Nanobody variants against a Sphingobacterium 2Fe-2S protein

The surface covered by the nanobody was a short, acidic helix and the neighbouring loops of a 2Fe-2S iron-sulfur cluster-binding protein from Sphingobacterium. Every structure and binding outcome here came from computation, and nothing was measured.

Target sequence: MELINYKKVNIEVIDRDGSQKKNTIEINTEDNLMEVLKKSNYDMRATCGGMGLCADCHCEILSGFNNFPALTDQECETLDTLPMIFPKSRLACQIRTGIYLSNIKIRLINLL

Starting nanobody: EVQLVESGGGLVQAGGSLRLSCVASGITLSNRILAWYRQPPGNERDWVATILRRRISYADSVKGRFTVSRDNAKNTLYLQMNSLEPEDTATYYCWDEGDDIWGQGTLVTVSS

Folding the sequences together gives this model.
Amino acid sequence: MELINYKKVNIEVIDRDGSQKKNTIEINTEDNLMEVLKKSNYDMRATCGGMGLCADCHCEILSGFNNFPALTDQECETLDTLPMIFPKSRLACQIRTGIYLSNIKIRLINLL
Amino acid sequence: EVQLVESGGGLVQAGGSLRLSCVASGITLSNRILAWYRQPPGNERDWVATILRRRISYADSVKGRFTVSRDNAKNTLYLQMNSLEPEDTATYYCWDEGDDIWGQGTLVTVSS
Repeated sequence: MELINYKKVNIEVIDRDGSQKKNTIEINTEDNLMEVLKKSNYDMRATCGGMGLCADCHCEILSGFNNFPALTDQECETLDTLPMIFPKSRLACQIRTGIYLSNIKIRLINLL
Repeated sequence: EVQLVESGGGLVQAGGSLRLSCVASGITLSNRILAWYRQPPGNERDWVATILRRRISYADSVKGRFTVSRDNAKNTLYLQMNSLEPEDTATYYCWDEGDDIWGQGTLVTVSS
């Protein structure tokens, strides 16, 4: 039996109804932020399986933004389909988990 | 390397119009969110508008009065401001999400 060491970090999430909660999430190289939010019982309809083809995981990074990956052509194309975008709009499925998520604050954007 | 330079600010009477320009240099990729912000005297910066490729989003306070456009050949972002009100008085900044770069700002003063 191999013991799997998980790192846990805290993130602050403002849900679509405006409620705000601190969440302890597990960090591993296999998960993206959308999957972690889904495990934390946030409504994440991952129709495209995390490929960045659907906008169900649209969020805005309010603070703590460091070392996030650059926007790809696909993420830009998907964000362009949204009725509204914000300066730090991202698709949560395009953000891998990592220590850099520690103490970020995000807002989940209304589903289409 | 990346520089943003705003221009076009000035003194204008309420009800008037101005067009601001933001000339960018050093940008080599188009996958970037660009935004206009404004900072009223003695206050924090407020979001005004965001543009990605085709999607443009506006703050409610300026919707219908302000229009963003882009001229990619001139690497320039524009903000057309119509029906100006004294509360629009602020230093206006453009911002580049990709490099988290701000311009130096251009002052708009709207007199009643």

At the start, the binder's CDR2 lay against the target's helix, around C76 and D80, and against the loop that follows it. Side chains from CDR1, CDR3 and the framework gathered around the target's P87. Each variant was compared with the parent, meaning the best design up to that point. Numbering is sequential along each chain, not by an antibody scheme. All target residues named lie between 60 and 90, and all binder residues lie outside that range.

The first change was R55->K in CDR2. The arginine lay against the target's D80, P83 and I85, with hydrogen bonds to D80 and the backbone of L82. Under this variant, interaction with the target was predicted to be favoured, and it became the parent. Lysine kept those contacts and added a hydrogen bond to the P83 backbone. Its compact amine probably suited the loop's carbonyls better than the broad guanidinium group did.

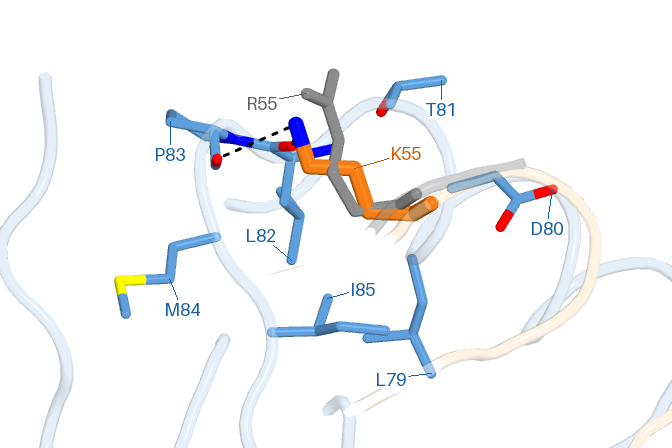
R55->K beside the target's D80, L82, P83 and I85, with the old side chain gray, the new one orange and target residues blue. Each close-up shows one of several predicted models, with close polar atoms joined by dashes; only those that persist from model to model count as bonds in the text.

L52->M + S57->Y altered two more CDR2 residues. L52 rested on the target's C76, L79 and I85, while S57 touched M84 and I85 and hydrogen-bonded to the I85 backbone. The modelled hold on the target was far weaker, and the parent stayed. No reliable binding pose emerged. A tyrosine ring may not have fitted where serine sat so near the backbone, but methionine could also have contributed.

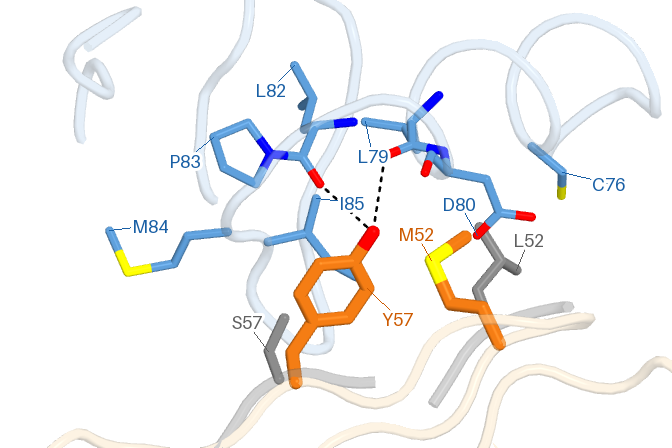
L52->M + S57->Y with the target's C76, L79, M84 and I85.

In CDR3, E97->Q + D100->Q exchanged two acids for amides. E97 leaned on the target's F65, and D100 only grazed N66. With the pair introduced, predicted affinity rose, and both were carried forward. Q97 kept F65 and hydrogen-bonded to the backbone of P87 and S89, Q100 reached F65, and the binder's T50 gained contact with P87. An amide can donate hydrogen bonds where a carboxylate cannot, a plausible benefit at 97, though neither change was tested alone.

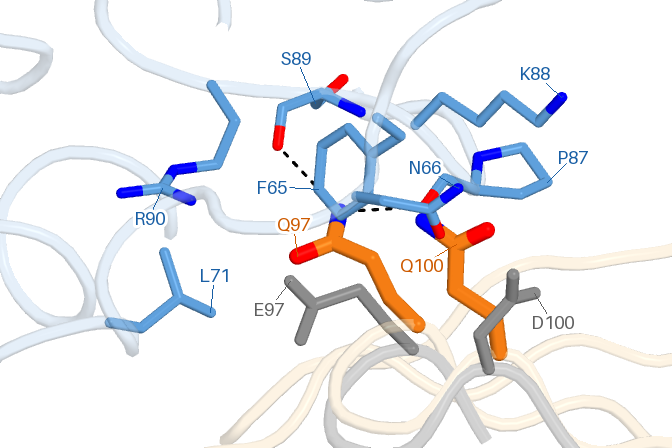
E97->Q + D100->Q with the target's F65, N66, P87 and S89.

R54->K + I56->K placed two lysines in CDR2. R54 formed a salt bridge and a backbone hydrogen bond with the target's D80, and I56 had no lasting contact. Computed interaction was essentially unaffected, so the parent was kept. K54 retained the backbone bond but lost the salt bridge, while the binder's R53 switched from D73 to D80, perhaps compensating. K56 stayed clear of the target.

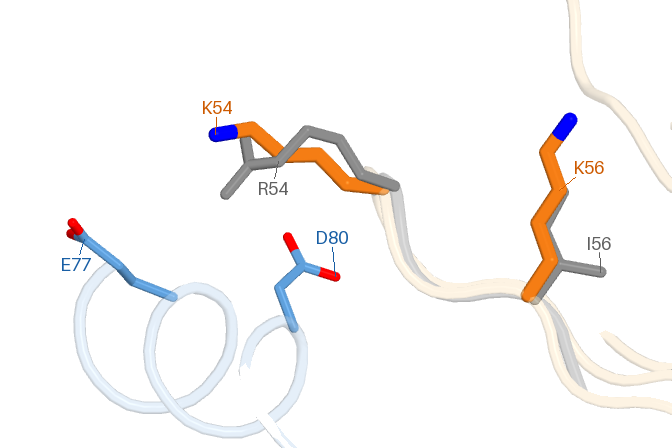
R54->K + I56->K near the target's E77 and D80.

L52->I + R53->S + R54->K reworked the residues facing the helix. L52 touched the target's C76, L79 and D80, R53 paired with D73 and E77, and R54 paired with D80. The variant's predicted hold was weaker, and it was set aside. I52 kept the packing and added I85, and S53 hydrogen-bonded to D80, but neither S53 nor K54 made a salt bridge. Since K54 had been tolerated alongside R53, losing both arginines seemed the likely cost, although isoleucine could not be cleared.

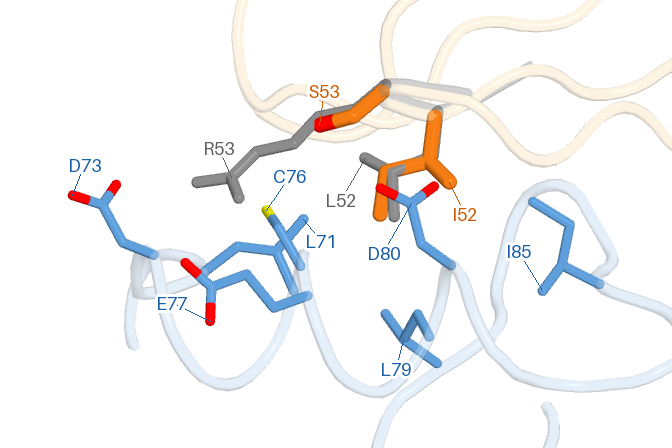
L52->I + R53->S, two of the variant's changes, with the target's D73, C76, E77 and D80.

S30->K + G98->E + Q100->E spanned CDR1 and CDR3. Neither S30 nor G98 consistently touched the target, and Q100 lay on its F65. With these introduced, computed affinity rose, and all three entered the parent. E98 reached the target's A70, and E100 lay against G64 and F65 and hydrogen-bonded to the F65 backbone. K30 made no steady contact. The wider CDR3 footprint may explain the gain, but the credit could not be divided.

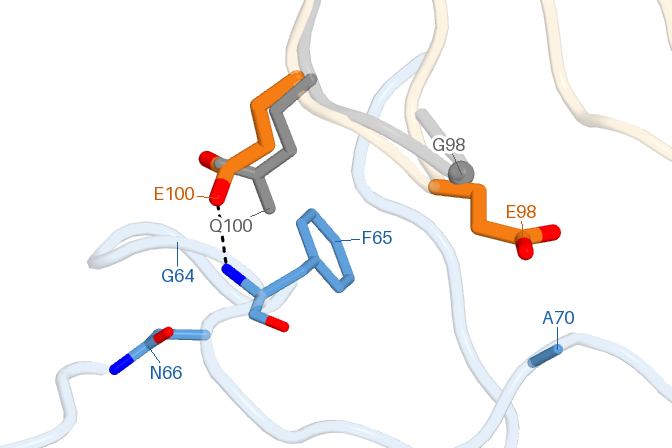
G98->E + Q100->E with the target's G64, F65 and A70.

K55->M + W95->F + E100->N came next. K55 hydrogen-bonded to the target's D80, L82 and P83, W95 covered P87 and K88, and E100 held the F65 backbone. Interaction was predicted to be strongly disfavoured, and the parent stood. M55 preserved the packing but none of the hydrogen bonds, F95 kept tryptophan's partners, and N100 touched only N66. Losing polar anchors at two separate places probably outweighed the packing gained elsewhere.

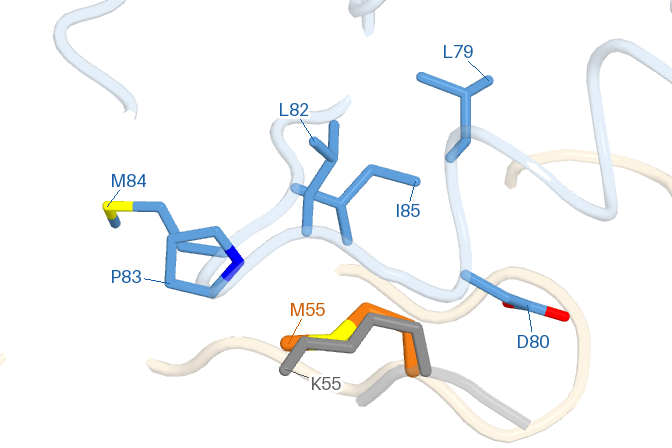
K55->M with the target's D80, L82, P83 and I85.

I33->L + Y58->N paired a CDR1 change with one in CDR2. I33 sat against the target's L71, P87 and S89, whereas Y58 merely brushed M84. The binder's modelled hold was weaker, and neither change was kept. L33 touched only P87, and N58 remained peripheral. The binder's T50 also lost P87, and E100 lost its backbone bond to F65. The contacts pointed toward position 33, though this pair alone could not establish that.

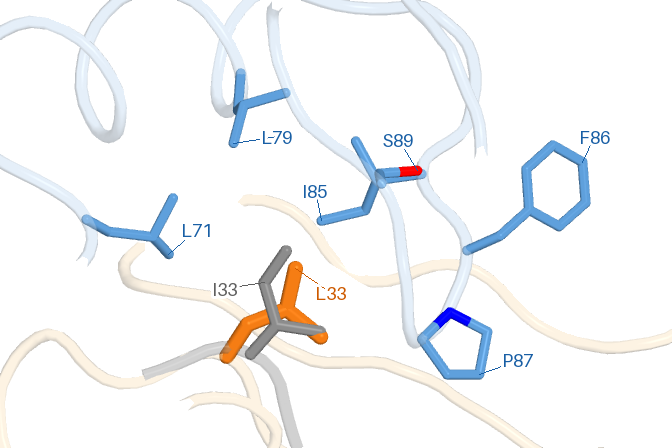
I33->L with the target's L71, P87 and S89.

K55->V + W95->S + Q97->W involved the lysine bonded to the target's L82 and P83 backbone, the tryptophan over P87 and K88, and the glutamine bonded to the P87 and S89 backbone. Predicted affinity fell sharply, leaving the parent in place. V55 lost the bonds to L82 and P83, S95 no longer held contact, and the binder's W47 came away from M84 and F86. W97 found the target's F68, K88 and R90 and bonded to the S89 backbone, but apparently could not offset those losses.

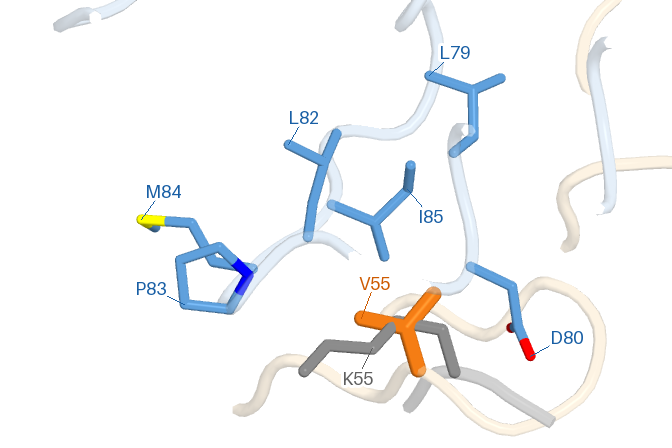
K55->V with the target's D80, L82, P83, M84 and I85.

L52->N changed only the leucine resting on the target's C76 and L79. Under this variant, modelled interaction was heavily disfavoured, and leucine was retained. Asparagine hydrogen-bonded to D80 and the C76 backbone and touched I85, but it left L79, and the binder's I33 and E100 also lost contacts. The patch seemed to need nonpolar cover more than extra hydrogen bonds, which must repay the cost of stripping water from an amide.

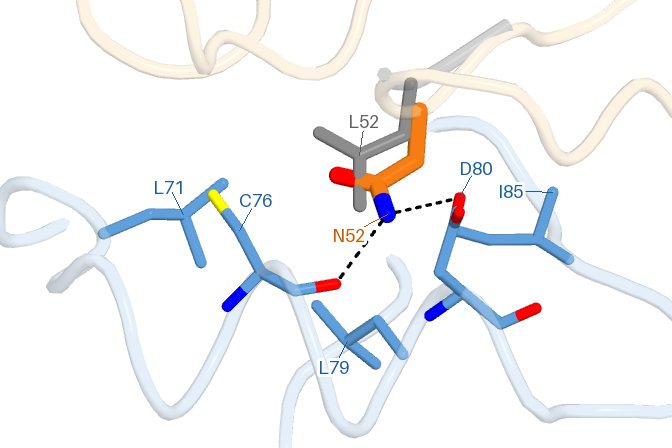
L52->N with the target's C76, L79, D80 and I85.

S57->G + E100->Y replaced two residues bonded to the target's backbone, S57 at I85 and E100 at F65. The predicted hold was much weaker, and the variant was dropped. G57 scarcely reached I85, Y100 touched N66 instead of G64 and F65, and the binder's K55 lost P83. Both backbone bonds were gone, and glycine may also have loosened CDR2, so either change could have been responsible.

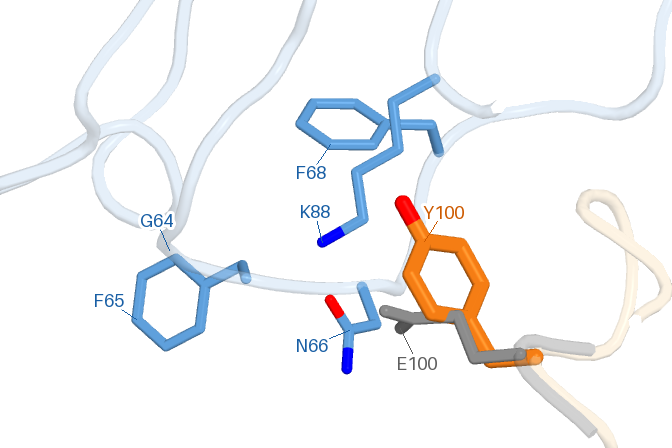
E100->Y with the target's G64, F65 and N66.

Y58->F removed the hydroxyl from a residue at the fringe of the target's M84. With it introduced, computed affinity held about steady, and the parent kept tyrosine. F58 was just as marginal, and the binder's E98 slipped off A70 at no evident cost. The hydroxyl appeared to contribute little.

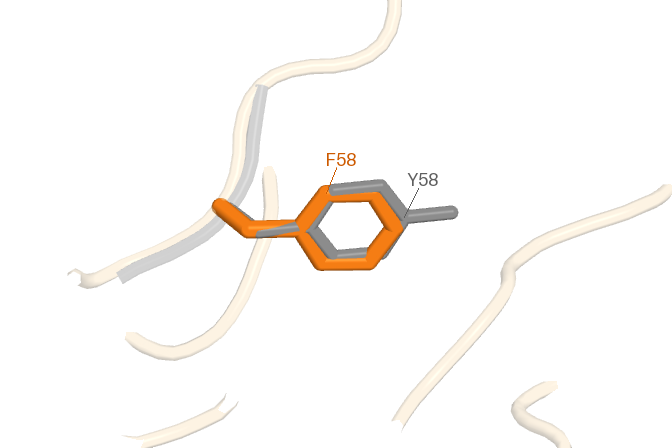
Y58->F, with no target residue near enough to be drawn.

I33->L + L52->K + Y58->F combined changes at the isoleucine on the target's L71, P87 and S89, the leucine on C76 and L79, and the tyrosine near M84. Interaction was predicted to be severely disfavoured, so nothing was carried forward. The binder had no dependable pose. As F58 alone had been tolerated, suspicion fell on the other two, particularly a charged lysine on the nonpolar patch where asparagine had fared badly.

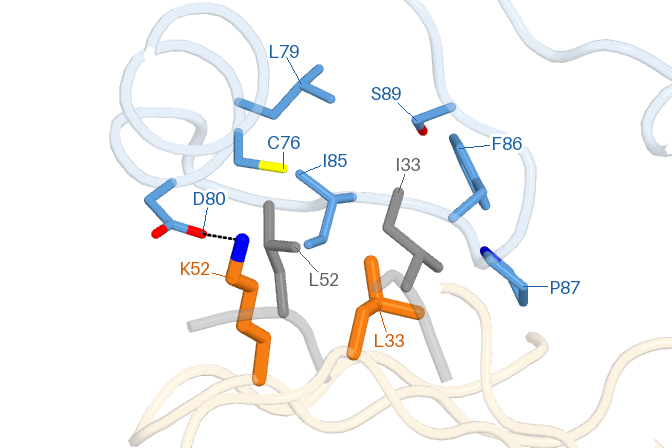
I33->L + L52->K with the target's C76, L79, P87 and S89.

I33->L was then made alone, at the residue touching the target's L71, P87 and S89. The computed hold was weaker, and isoleucine stayed. Leucine again reached only P87, with the same losses at the binder's T50 and E100, so this change was enough to account for the earlier result with N58. The two residues are isomers, which suggested that shape mattered, with isoleucine's branch near the backbone fitting better.

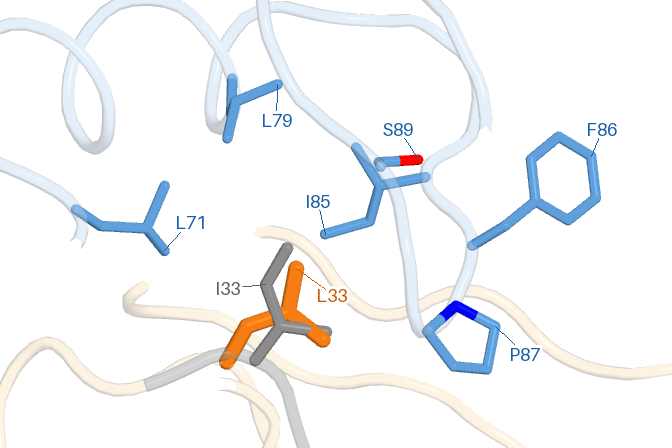
I33->L alone, beside the target's L71, P87 and S89.

I33->F put an aromatic ring in place of the same isoleucine, between the target's L71, P87 and S89. Predicted affinity fell steeply, and the parent was unchanged. Phenylalanine touched L71, I85, F86 and P87, but the binder's T50 lost P87, S57 lost M84, and Q97 lost its bond to S89. The ring probably made room for itself by displacing its neighbours from the target.

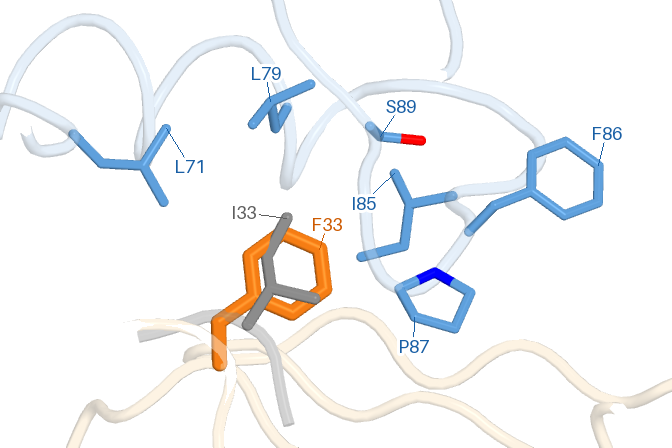
I33->F with the target's L71, I85, F86 and P87.

T50->K + R54->Q + S57->Y returned to CDR2. T50 lay on the target's I85, F86 and P87, R54 formed salt bridges with E77 and D80, and S57 bonded to the I85 backbone. Modelled interaction was strongly disfavoured, and the parent was retained. No trustworthy pose was found, so the cause remained open. Lysine on a nonpolar surface, the lost charge at 54 and a bulky tyrosine at 57 were all plausible contributors.

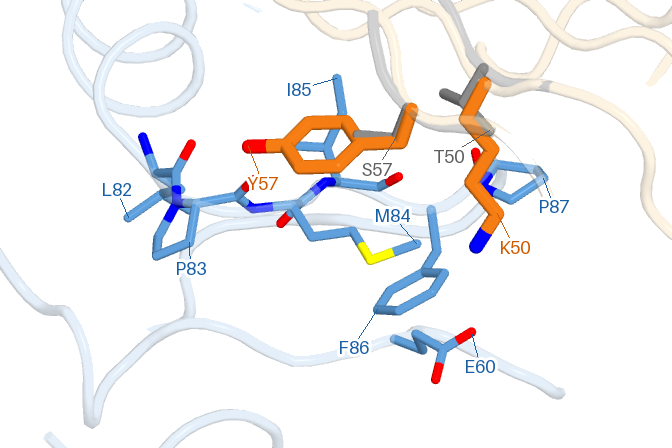
S57->Y + T50->K laid onto the parent's pose, with the target's M84, I85, F86 and P87.

The best design overall carried S30->K + R55->K + E97->Q + G98->E + D100->E, with position 100 having passed through glutamine. It was predicted to bind far better than the starting nanobody, and its interface was modelled with confidence.

Final nanobody: EVQLVESGGGLVQAGGSLRLSCVASGITLKNRILAWYRQPPGNERDWVATILRRKISYADSVKGRFTVSRDNAKNTLYLQMNSLEPEDTATYYCWDQEDEIWGQGTLVTVSS

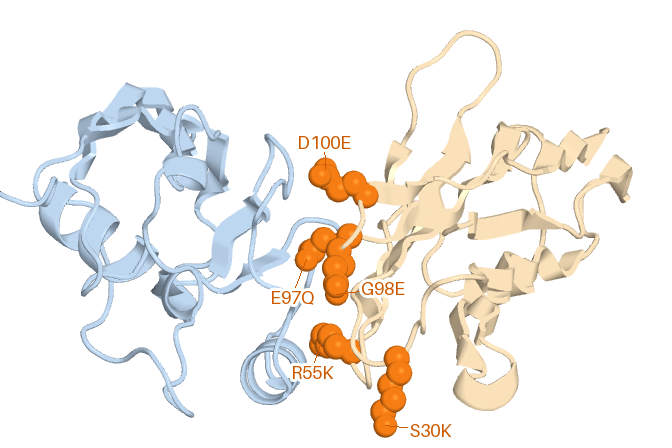
The whole final complex, with the target pale blue, the binder pale orange and side chains that differ from the start as orange spheres.

The predictions favoured a closely fitted nonpolar centre, with the binder's I33 against the target's L71 and P87, and L52 on C76 and L79. The binder's T50, W47 and W95 completed the cover around P87, though none was tested alone. Around that centre, they favoured side chains that hydrogen-bond to the target's backbone: lysine at 55 for L82 and P83 and, on evidence from combined changes, serine at 57 for I85, glutamine at 97 for P87 and S89, and glutamate at 100 for F65. The acidic helix appeared to want an arginine at 53 or 54, while 56 and the hydroxyl at 58 seemed to matter little.

The changes to avoid, by the same predictions, were leucine or an aromatic ring at 33, a polar residue at 52, and probably tyrosine at 57 or loss of the amine at 55. New contacts were a poor guide when they came at the expense of that central fit or the backbone bonds around it.